Engineer: The target is a cupin type-2 domain-containing protein, and the binder is a nanobody.

Target sequence: MKQSLHEIPSTPLQAGEGASMQMLISSQTAPHFAMRKFVIKKEGFMPFHTNTVEHEQYVLKGKARVRMGDESFIAQKDDILFIPAGVAHSYHVIGDEDYEFLCLVPNQEDTIAMVKTGGQGCGC

Starting nanobody: QLQLVESGGGLVQAGGSMRLSCAASRNFIIQYMGWHRQAPGKQRELVAKIFGGRITYADSVKGRFTISRDNTKNTVYLQMNSLKVEDTAVYYCAAKIDVMIGPYWGQGTQVTVSS

Folding the sequences together gives this model.
Amino acid sequence: MKQSLHEIPSTPLQAGEGASMQMLISSQTAPHFAMRKFVIKKEGFMPFHTNTVEHEQYVLKGKARVRMGDESFIAQKDDILFIPAGVAHSYHVIGDEDYEFLCLVPNQEDTIAMVKTGGQGCGC
Amino acid sequence: QLQLVESGGGLVQAGGSMRLSCAASRNFIIQYMGWHRQAPGKQRELVAKIFGGRITYADSVKGRFTISRDNTKNTVYLQMNSLKVEDTAVYYCAAKIDVMIGPYWGQGTQVTVSS
Repeated sequence: MKQSLHEIPSTPLQAGEGASMQMLISSQTAPHFAMRKFVIKKEGFMPFHTNTVEHEQYVLKGKARVRMGDESFIAQKDDILFIPAGVAHSYHVIGDEDYEFLCLVPNQEDTIAMVKTGGQGCGC
Repeated sequence: QLQLVESGGGLVQAGGSMRLSCAASRNFIIQYMGWHRQAPGKQRELVAKIFGGRITYADSVKGRFTISRDNTKNTVYLQMNSLKVEDTAVYYCAAKIDVMIGPYWGQGTQVTVSS
């Protein structure tokens, strides 16, 4: 089955700033993996969060500062990212272009949790 | 913008059957589809959902209701058998394009089960 990207609607994410997603291949078609395309506009971000599924990503365009667990790095065009399940991650776009990437996830139920920054949990 | 349109509700006698349909806007690819219901004065509750071949039912409807999905019509169905008076509620279609996008809701369709 073939589709062109321009035939697929882009939908804003409910978190971050300037982030949107196109669902390219879903569980309707593929039994094991979903393929999604994300765009984060220049100066936009996706906040620090965890997922209960792993992510495989290929960067198509632009640059972003990525936090992944305890590490931070710059991701750019033709970089490949693997984010293990449960590892917190965030994206902050840098430079003059939108940040665009493909993201593959297993077709299983995912739970997102936002990660607090700047403080430890209550010890009470 | 994703829109969901429910149909198939109405009045039915206890012990009877009814089939609900929910059509989603064309050209959206949707990961989660399902049905919720809200009886007067109660909270909206999950009835059934489909994700990637996995189906989940509320205990109160297990064995009586069947959820199914026709991807070619972007439509989800709820077959309701052995209906009880306590199944009386407004039934809402729900959809999530992905974990970070949704839920989207239909306007609801009334199901009334008479004794």

What is the site like?

Analyst: It spans strands and loops. The target offers nonpolar Met21, Met23 and Ile112, positive Arg36, a polar stretch from Ser26 to Gln28, and acidic Glu109 and Asp110. Numbering is sequential along each chain, not by an antibody scheme. Every structure and every gain or loss in binding is computed, with no measurement to confirm it. Each mutant is compared with the template, the best design so far.

Engineer: What happens with Gln31Asp and Phe51Leu in the nanobody?

Analyst: The mutant ranks worse. In the template, Gln31 of CDR1 hydrogen-bonds to target Ser27 and Asn107, while Phe51 of CDR2 rests against target Asn107, Gln108 and Glu109. Aspartate is shorter and lacks glutamine's donor group, but the mutant cannot be placed reliably, so its contacts are unknown.

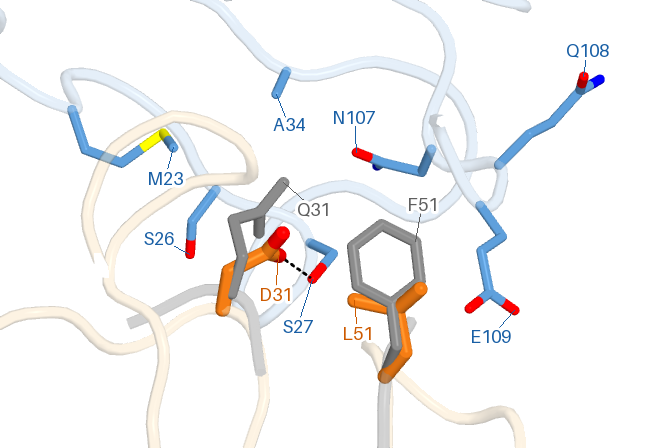
Gln31Asp and Phe51Leu, old side chains gray and new ones orange, with target residues including Ser27, Asn107 and Glu109 in blue. In every panel, a dashed line is a polar contact in that particular model; the description keeps to bonds found in a majority of the models.

Engineer: What about Val99Asn in CDR3?

Analyst: It is predicted to be tolerated, and the template stays. Valine touches target Asp110 and Ile112. Asparagine keeps the first and trades the second for a hydrogen bond to the backbone of target Gln108. Elsewhere, binder Met100 gains a contact while binder Phe28, Ile29 and Arg69 lose some, so the changes may cancel.

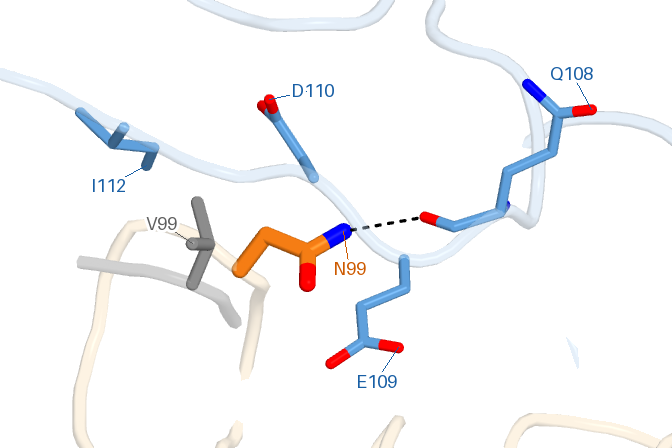
Val99Asn with target Gln108, Asp110 and Ile112.

Engineer: And Gln31His with Ile101Glu?

Analyst: Predicted affinity is lower, with no dependable model of the complex. The template's Ile101, in CDR3, lies against target Thr11 and Met21. A charge may be unwelcome beside that methionine, or histidine may fail to reproduce glutamine's hydrogen bonds.

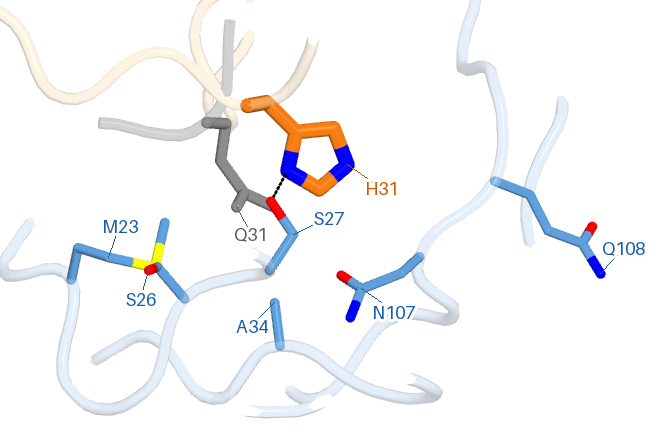
Gln31His with target Met23, Ser27 and Asn107.

Engineer: How does Gln31Asp do alongside Val99Pro?

Analyst: The pair is predicted to be damaging, and its placement is uncertain. Besides risking the bonds to target Ser27 and Asn107, it constrains the CDR3 backbone where valine meets target Asp110 and Ile112. Either edit could be responsible.

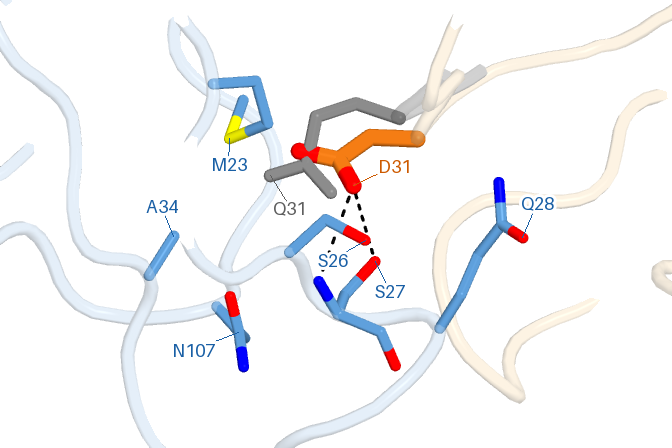
Gln31Asp with target Ser26, Ser27 and Asn107.

Engineer: What do Ile97Val and Asp98Asn do in CDR3?

Analyst: They rank worse. The template's Ile97 touches target Thr11, and its Asp98 lies against target Met21 and Met23 while forming a salt bridge with Arg36. Asparagine keeps the shape but drops the charge, which suggests the bridge matters. However, the mutant's contacts are unresolved, and the shorter valine could contribute.

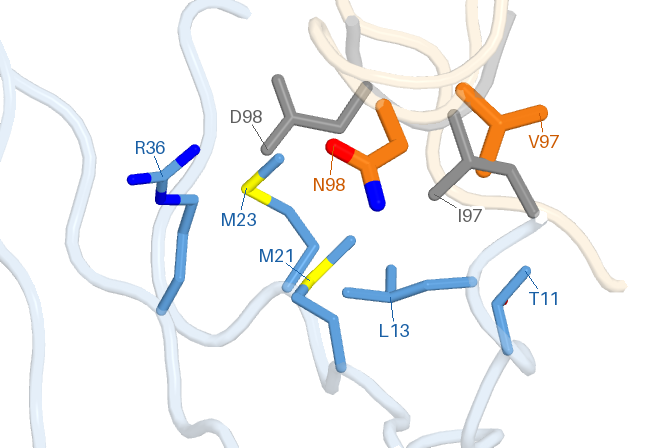
Ile97Val and Asp98Asn with target Thr11, Met21, Met23 and Arg36.

Engineer: Suppose Gln31Asp is paired with Ile97Glu.

Analyst: Predicted affinity is lower, and no trustworthy arrangement emerges. Both edits add negative charge where the template meets uncharged target residues, including Ser27 and Thr11. Burying carboxylates without a positive partner is a plausible cost.

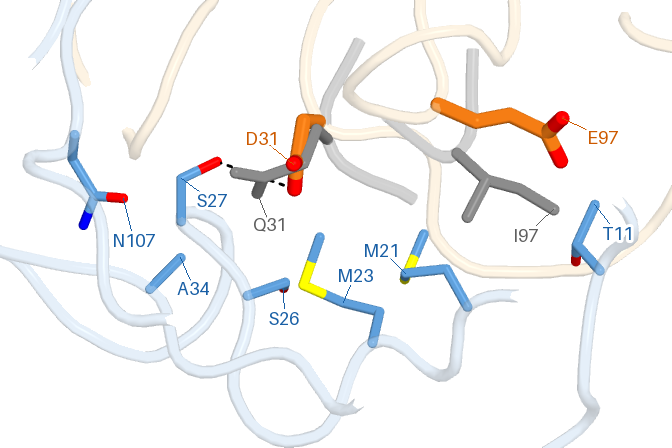
Gln31Asp and Ile97Glu with target Thr11, Met23 and Ser27.

Engineer: What about Tyr32Lys with Arg54Lys?

Analyst: This mutant ranks better and becomes the template. In CDR1, Tyr32 only grazes target Glu109 and Asp110, whereas Lys32 forms a salt bridge with Glu109, which also pairs with binder Lys49. In CDR2, Arg54 has no stable contact, and Lys54 just brushes target Asn107. Binder Asn27 and Ile29 also reach target Pro9 and Ile8, and Gln31 adds a bond from its backbone to target Ser27. Charge pairing is the likeliest explanation, though neither edit is tested alone.

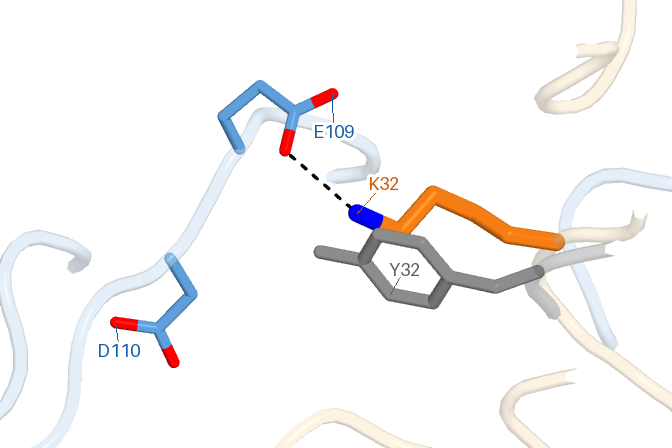
Tyr32Lys with target Glu109 and Asp110.

Engineer: How does Phe51Asn fare?

Analyst: It ranks about level and is not kept. The ring spreads over target Ser27 and Asn107 through Glu109, while asparagine simply hydrogen-bonds to Ser27. Binder Gln31 loses some packing and a bond to that serine, and binder Ile29 gains target Leu24. The new contacts may offset the losses, so the ring appears replaceable.

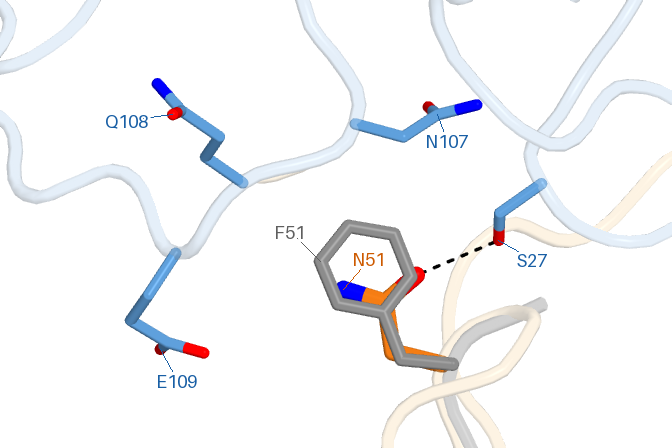
Phe51Asn with target Ser27, Asn107, Gln108 and Glu109.

Engineer: And Val99His?

Analyst: Predicted affinity is essentially unchanged, so valine stays. Histidine meets the same target residues, Asp110 and Ile112. Binder Asp98 and Met100 lose some packing, while Ile29 gains some. Position 99 seems to accept quite different side chains.

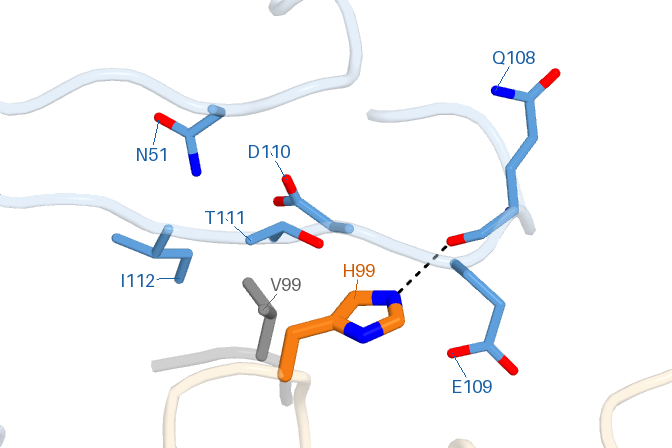
Val99His with target Asp110 and Ile112.

Engineer: What does Ile29Phe do in CDR1?

Analyst: It is predicted to be advantageous and joins the template. Isoleucine contacts target Ile8, Met23 and Ser26. Phenylalanine keeps the first two and reaches Gln3 in place of Ser26. This edit stands alone, so it earns the credit, probably because the larger ring better covers a partly nonpolar patch.

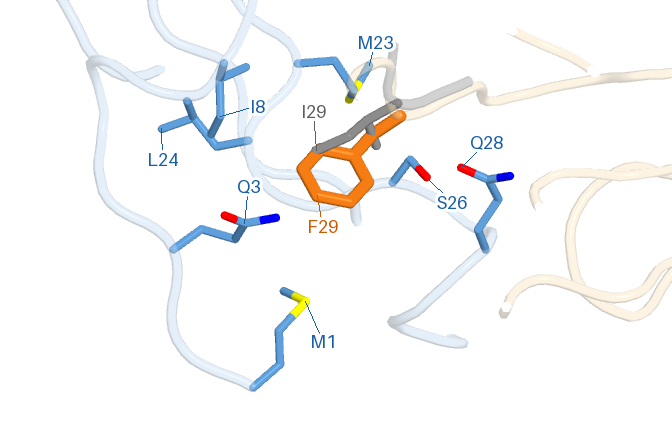
Ile29Phe with target Gln3, Ile8, Met23 and Ser26.

Engineer: What about Gln31Leu with Asp98Trp?

Analyst: That mutant ranks far worse. Leucine cannot make glutamine's side-chain hydrogen bonds to target Ser27 and Asn107, and bulky, neutral tryptophan cannot form the salt bridge with target Arg36. Those losses are inferred from chemistry, since the modelled complex is unreliable.

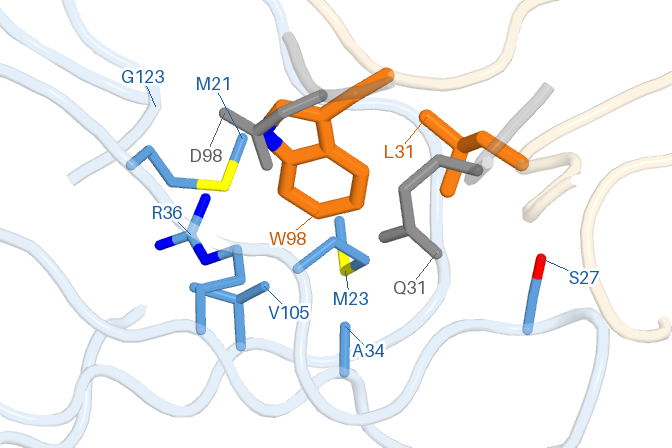
Gln31Leu and Asp98Trp with target Met23, Ser27 and Arg36.

Engineer: And Phe28Met with Phe51Met?

Analyst: Predicted affinity is much lower. Met28 in CDR1 still touches target Pro9, and Met51 keeps target Asn107 and Gln108 but loses Ser27 and Glu109. Binder Asn27, Phe29 and Ile30 also lose contacts with target Pro9, Ile8 and Ser26, respectively. Since asparagine is tolerated at 51, losing that ring is an incomplete explanation. Phe28 may help shape CDR1, but its effect is not isolated.

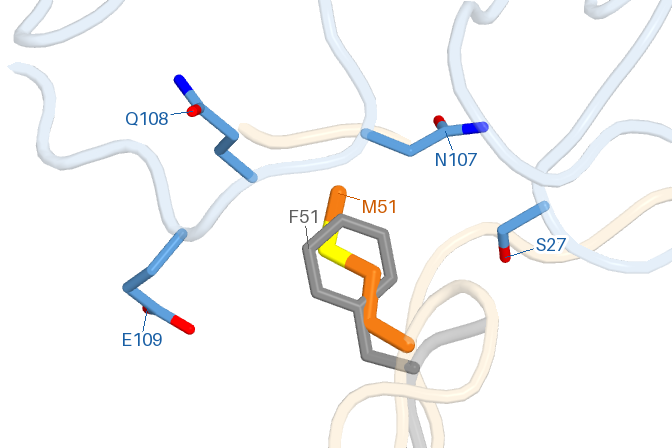
Phe51Met with target Ser27, Asn107, Gln108 and Glu109.

Engineer: How do Ile30Leu and Asp98Gln compare with the template?

Analyst: They are predicted to be severely damaging, and the binder's position is unresolved. Ile30 in CDR1 bonds to target Ser26 and Gln28 through its backbone, which leucine could also do in principle. Suspicion therefore leans toward the lost charge opposite target Arg36, although a change in CDR1 shape is possible.

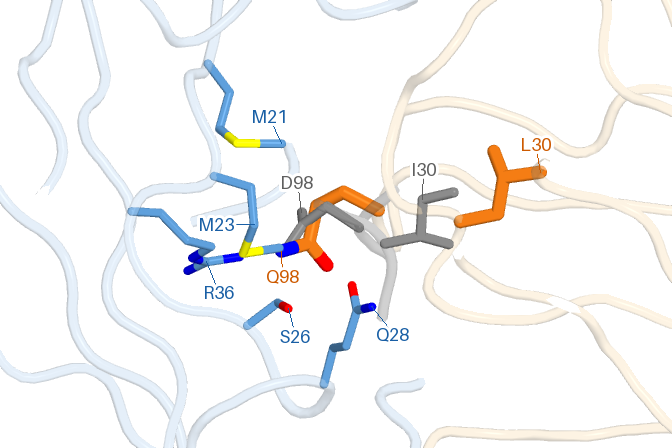
Ile30Leu and Asp98Gln with target Ser26, Gln28 and Arg36.

Engineer: What happens with Val99Ser and Pro103Asp, both in CDR3?

Analyst: Predicted affinity is higher, and both enter the template. Serine retains valine's contacts with target Asp110 and Ile112 and adds a hydrogen bond to Asp110, a natural partner for a hydroxyl. Binder Met100 also gains target His49. Position 103 has no lasting contact before or after, but replacing proline could alter the loop, so serine cannot take sole credit.

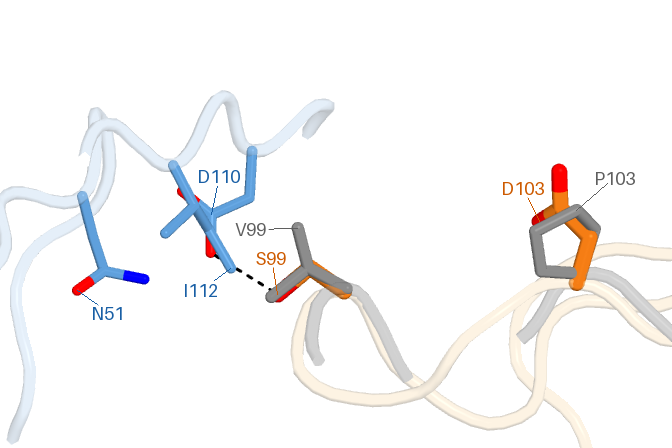
Val99Ser and Pro103Asp with target Asn51, Asp110 and Ile112.

Engineer: What about Phe51Asn together with Ile101Pro?

Analyst: The mutant ranks much worse and yields no credible binding geometry. The template's Ile101 nestles against target Thr11, Leu13 and Met21, and proline could both reduce that contact and bend the loop. Phe51Asn alone is tolerated in an earlier template, which points toward proline without proving it.

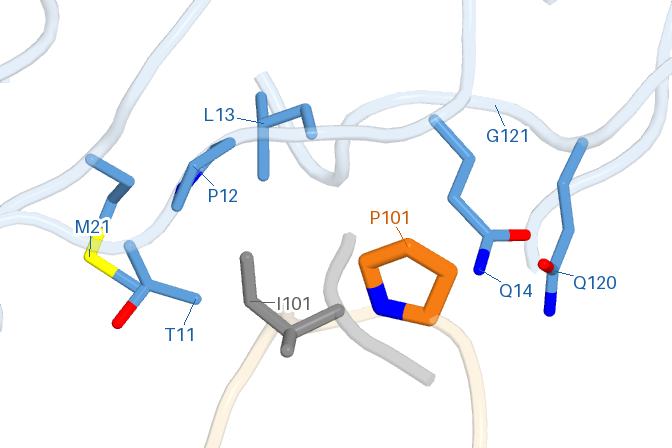
Ile101Pro with target Thr11, Leu13 and Met21.

Engineer: And Asp98Phe with Gly102Asn?

Analyst: Predicted affinity is far lower, and the new contacts cannot be assigned. Phenylalanine removes the charge that pairs with target Arg36. Gly102 in CDR3 bonds through its backbone to target Gln14, and adding a side chain may disfavor the conformation that bond needs.

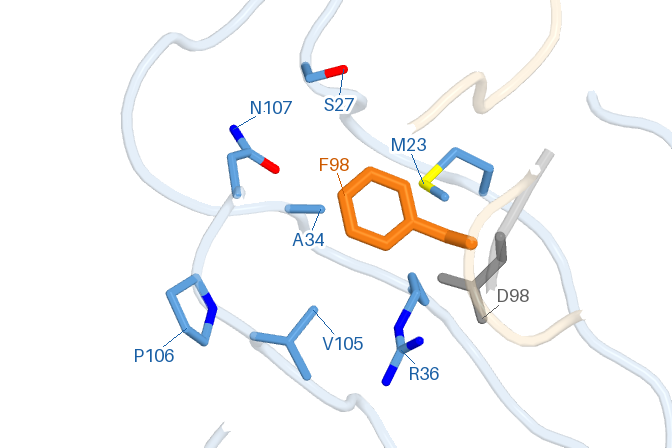
Asp98Phe with target Met23, Ala34 and Arg36.

Engineer: What do Ile97Trp and Tyr104Gln do?

Analyst: They are predicted to be very damaging. In the template, both CDR3 residues only skim target Thr11, with Ile97 also near target Met23, and the mutant has no well-defined placement. Such light contacts do not explain the loss, though crowding or altered loop support might.

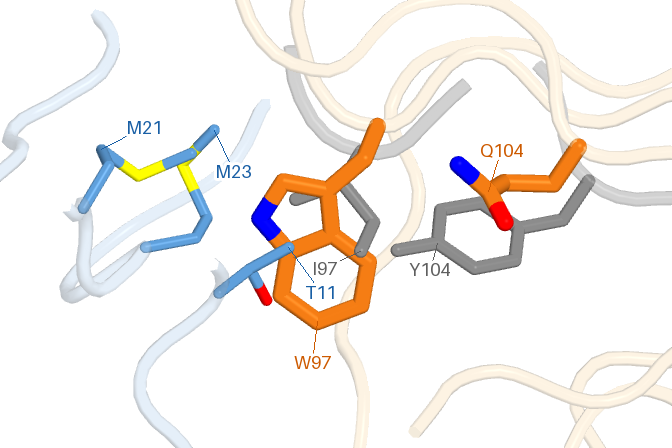
Ile97Trp and Tyr104Gln with target Thr11, Met21 and Met23.

Engineer: Which design is best overall?

Analyst: The one carrying Ile29Phe, Tyr32Lys, Arg54Lys, Val99Ser and Pro103Asp. It ranks far better than the start, and its interface is predicted with moderate confidence.

Final nanobody: QLQLVESGGGLVQAGGSMRLSCAASRNFFIQKMGWHRQAPGKQRELVAKIFGGKITYADSVKGRFTISRDNTKNTVYLQMNSLKVEDTAVYYCAAKIDSMIGDYWGQGTQVTVSS

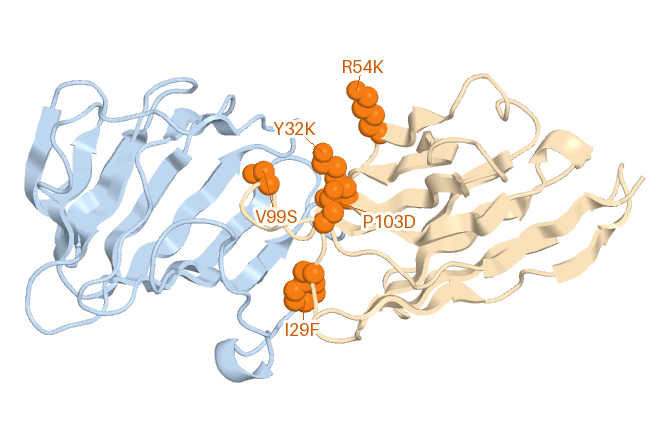
The whole final complex, with the target pale blue, the binder pale orange and side chains that differ from the start as orange spheres.

Engineer: So what does this target want from a binder?

Analyst: The predictions favor matched charges, with binder Lys32 and Lys49 at target Glu109, and binder Asp98 at target Arg36. They favor nonpolar cover too: an aromatic ring at 29 against target Ile8 and Met23, and binder Met100 and Ile101 around target Leu13, Met21 and Ile112. The target's Ser26 to Gln28 stretch takes hydrogen bonds from the binder's Gln31 amide and the backbone of Ile30 and Gly52. Position 99 is permissive, with a small hydroxyl facing target Asp110 in the best design, and 51 accepts phenylalanine or asparagine.

The predictions disfavor replacing Gln31 or Asp98, putting proline at 99 or 101, acid at 97 or 101 or tryptophan at 97, and swapping both Phe28 and Phe51 for methionine. All these warnings come from paired edits, so each residue's share remains uncertain.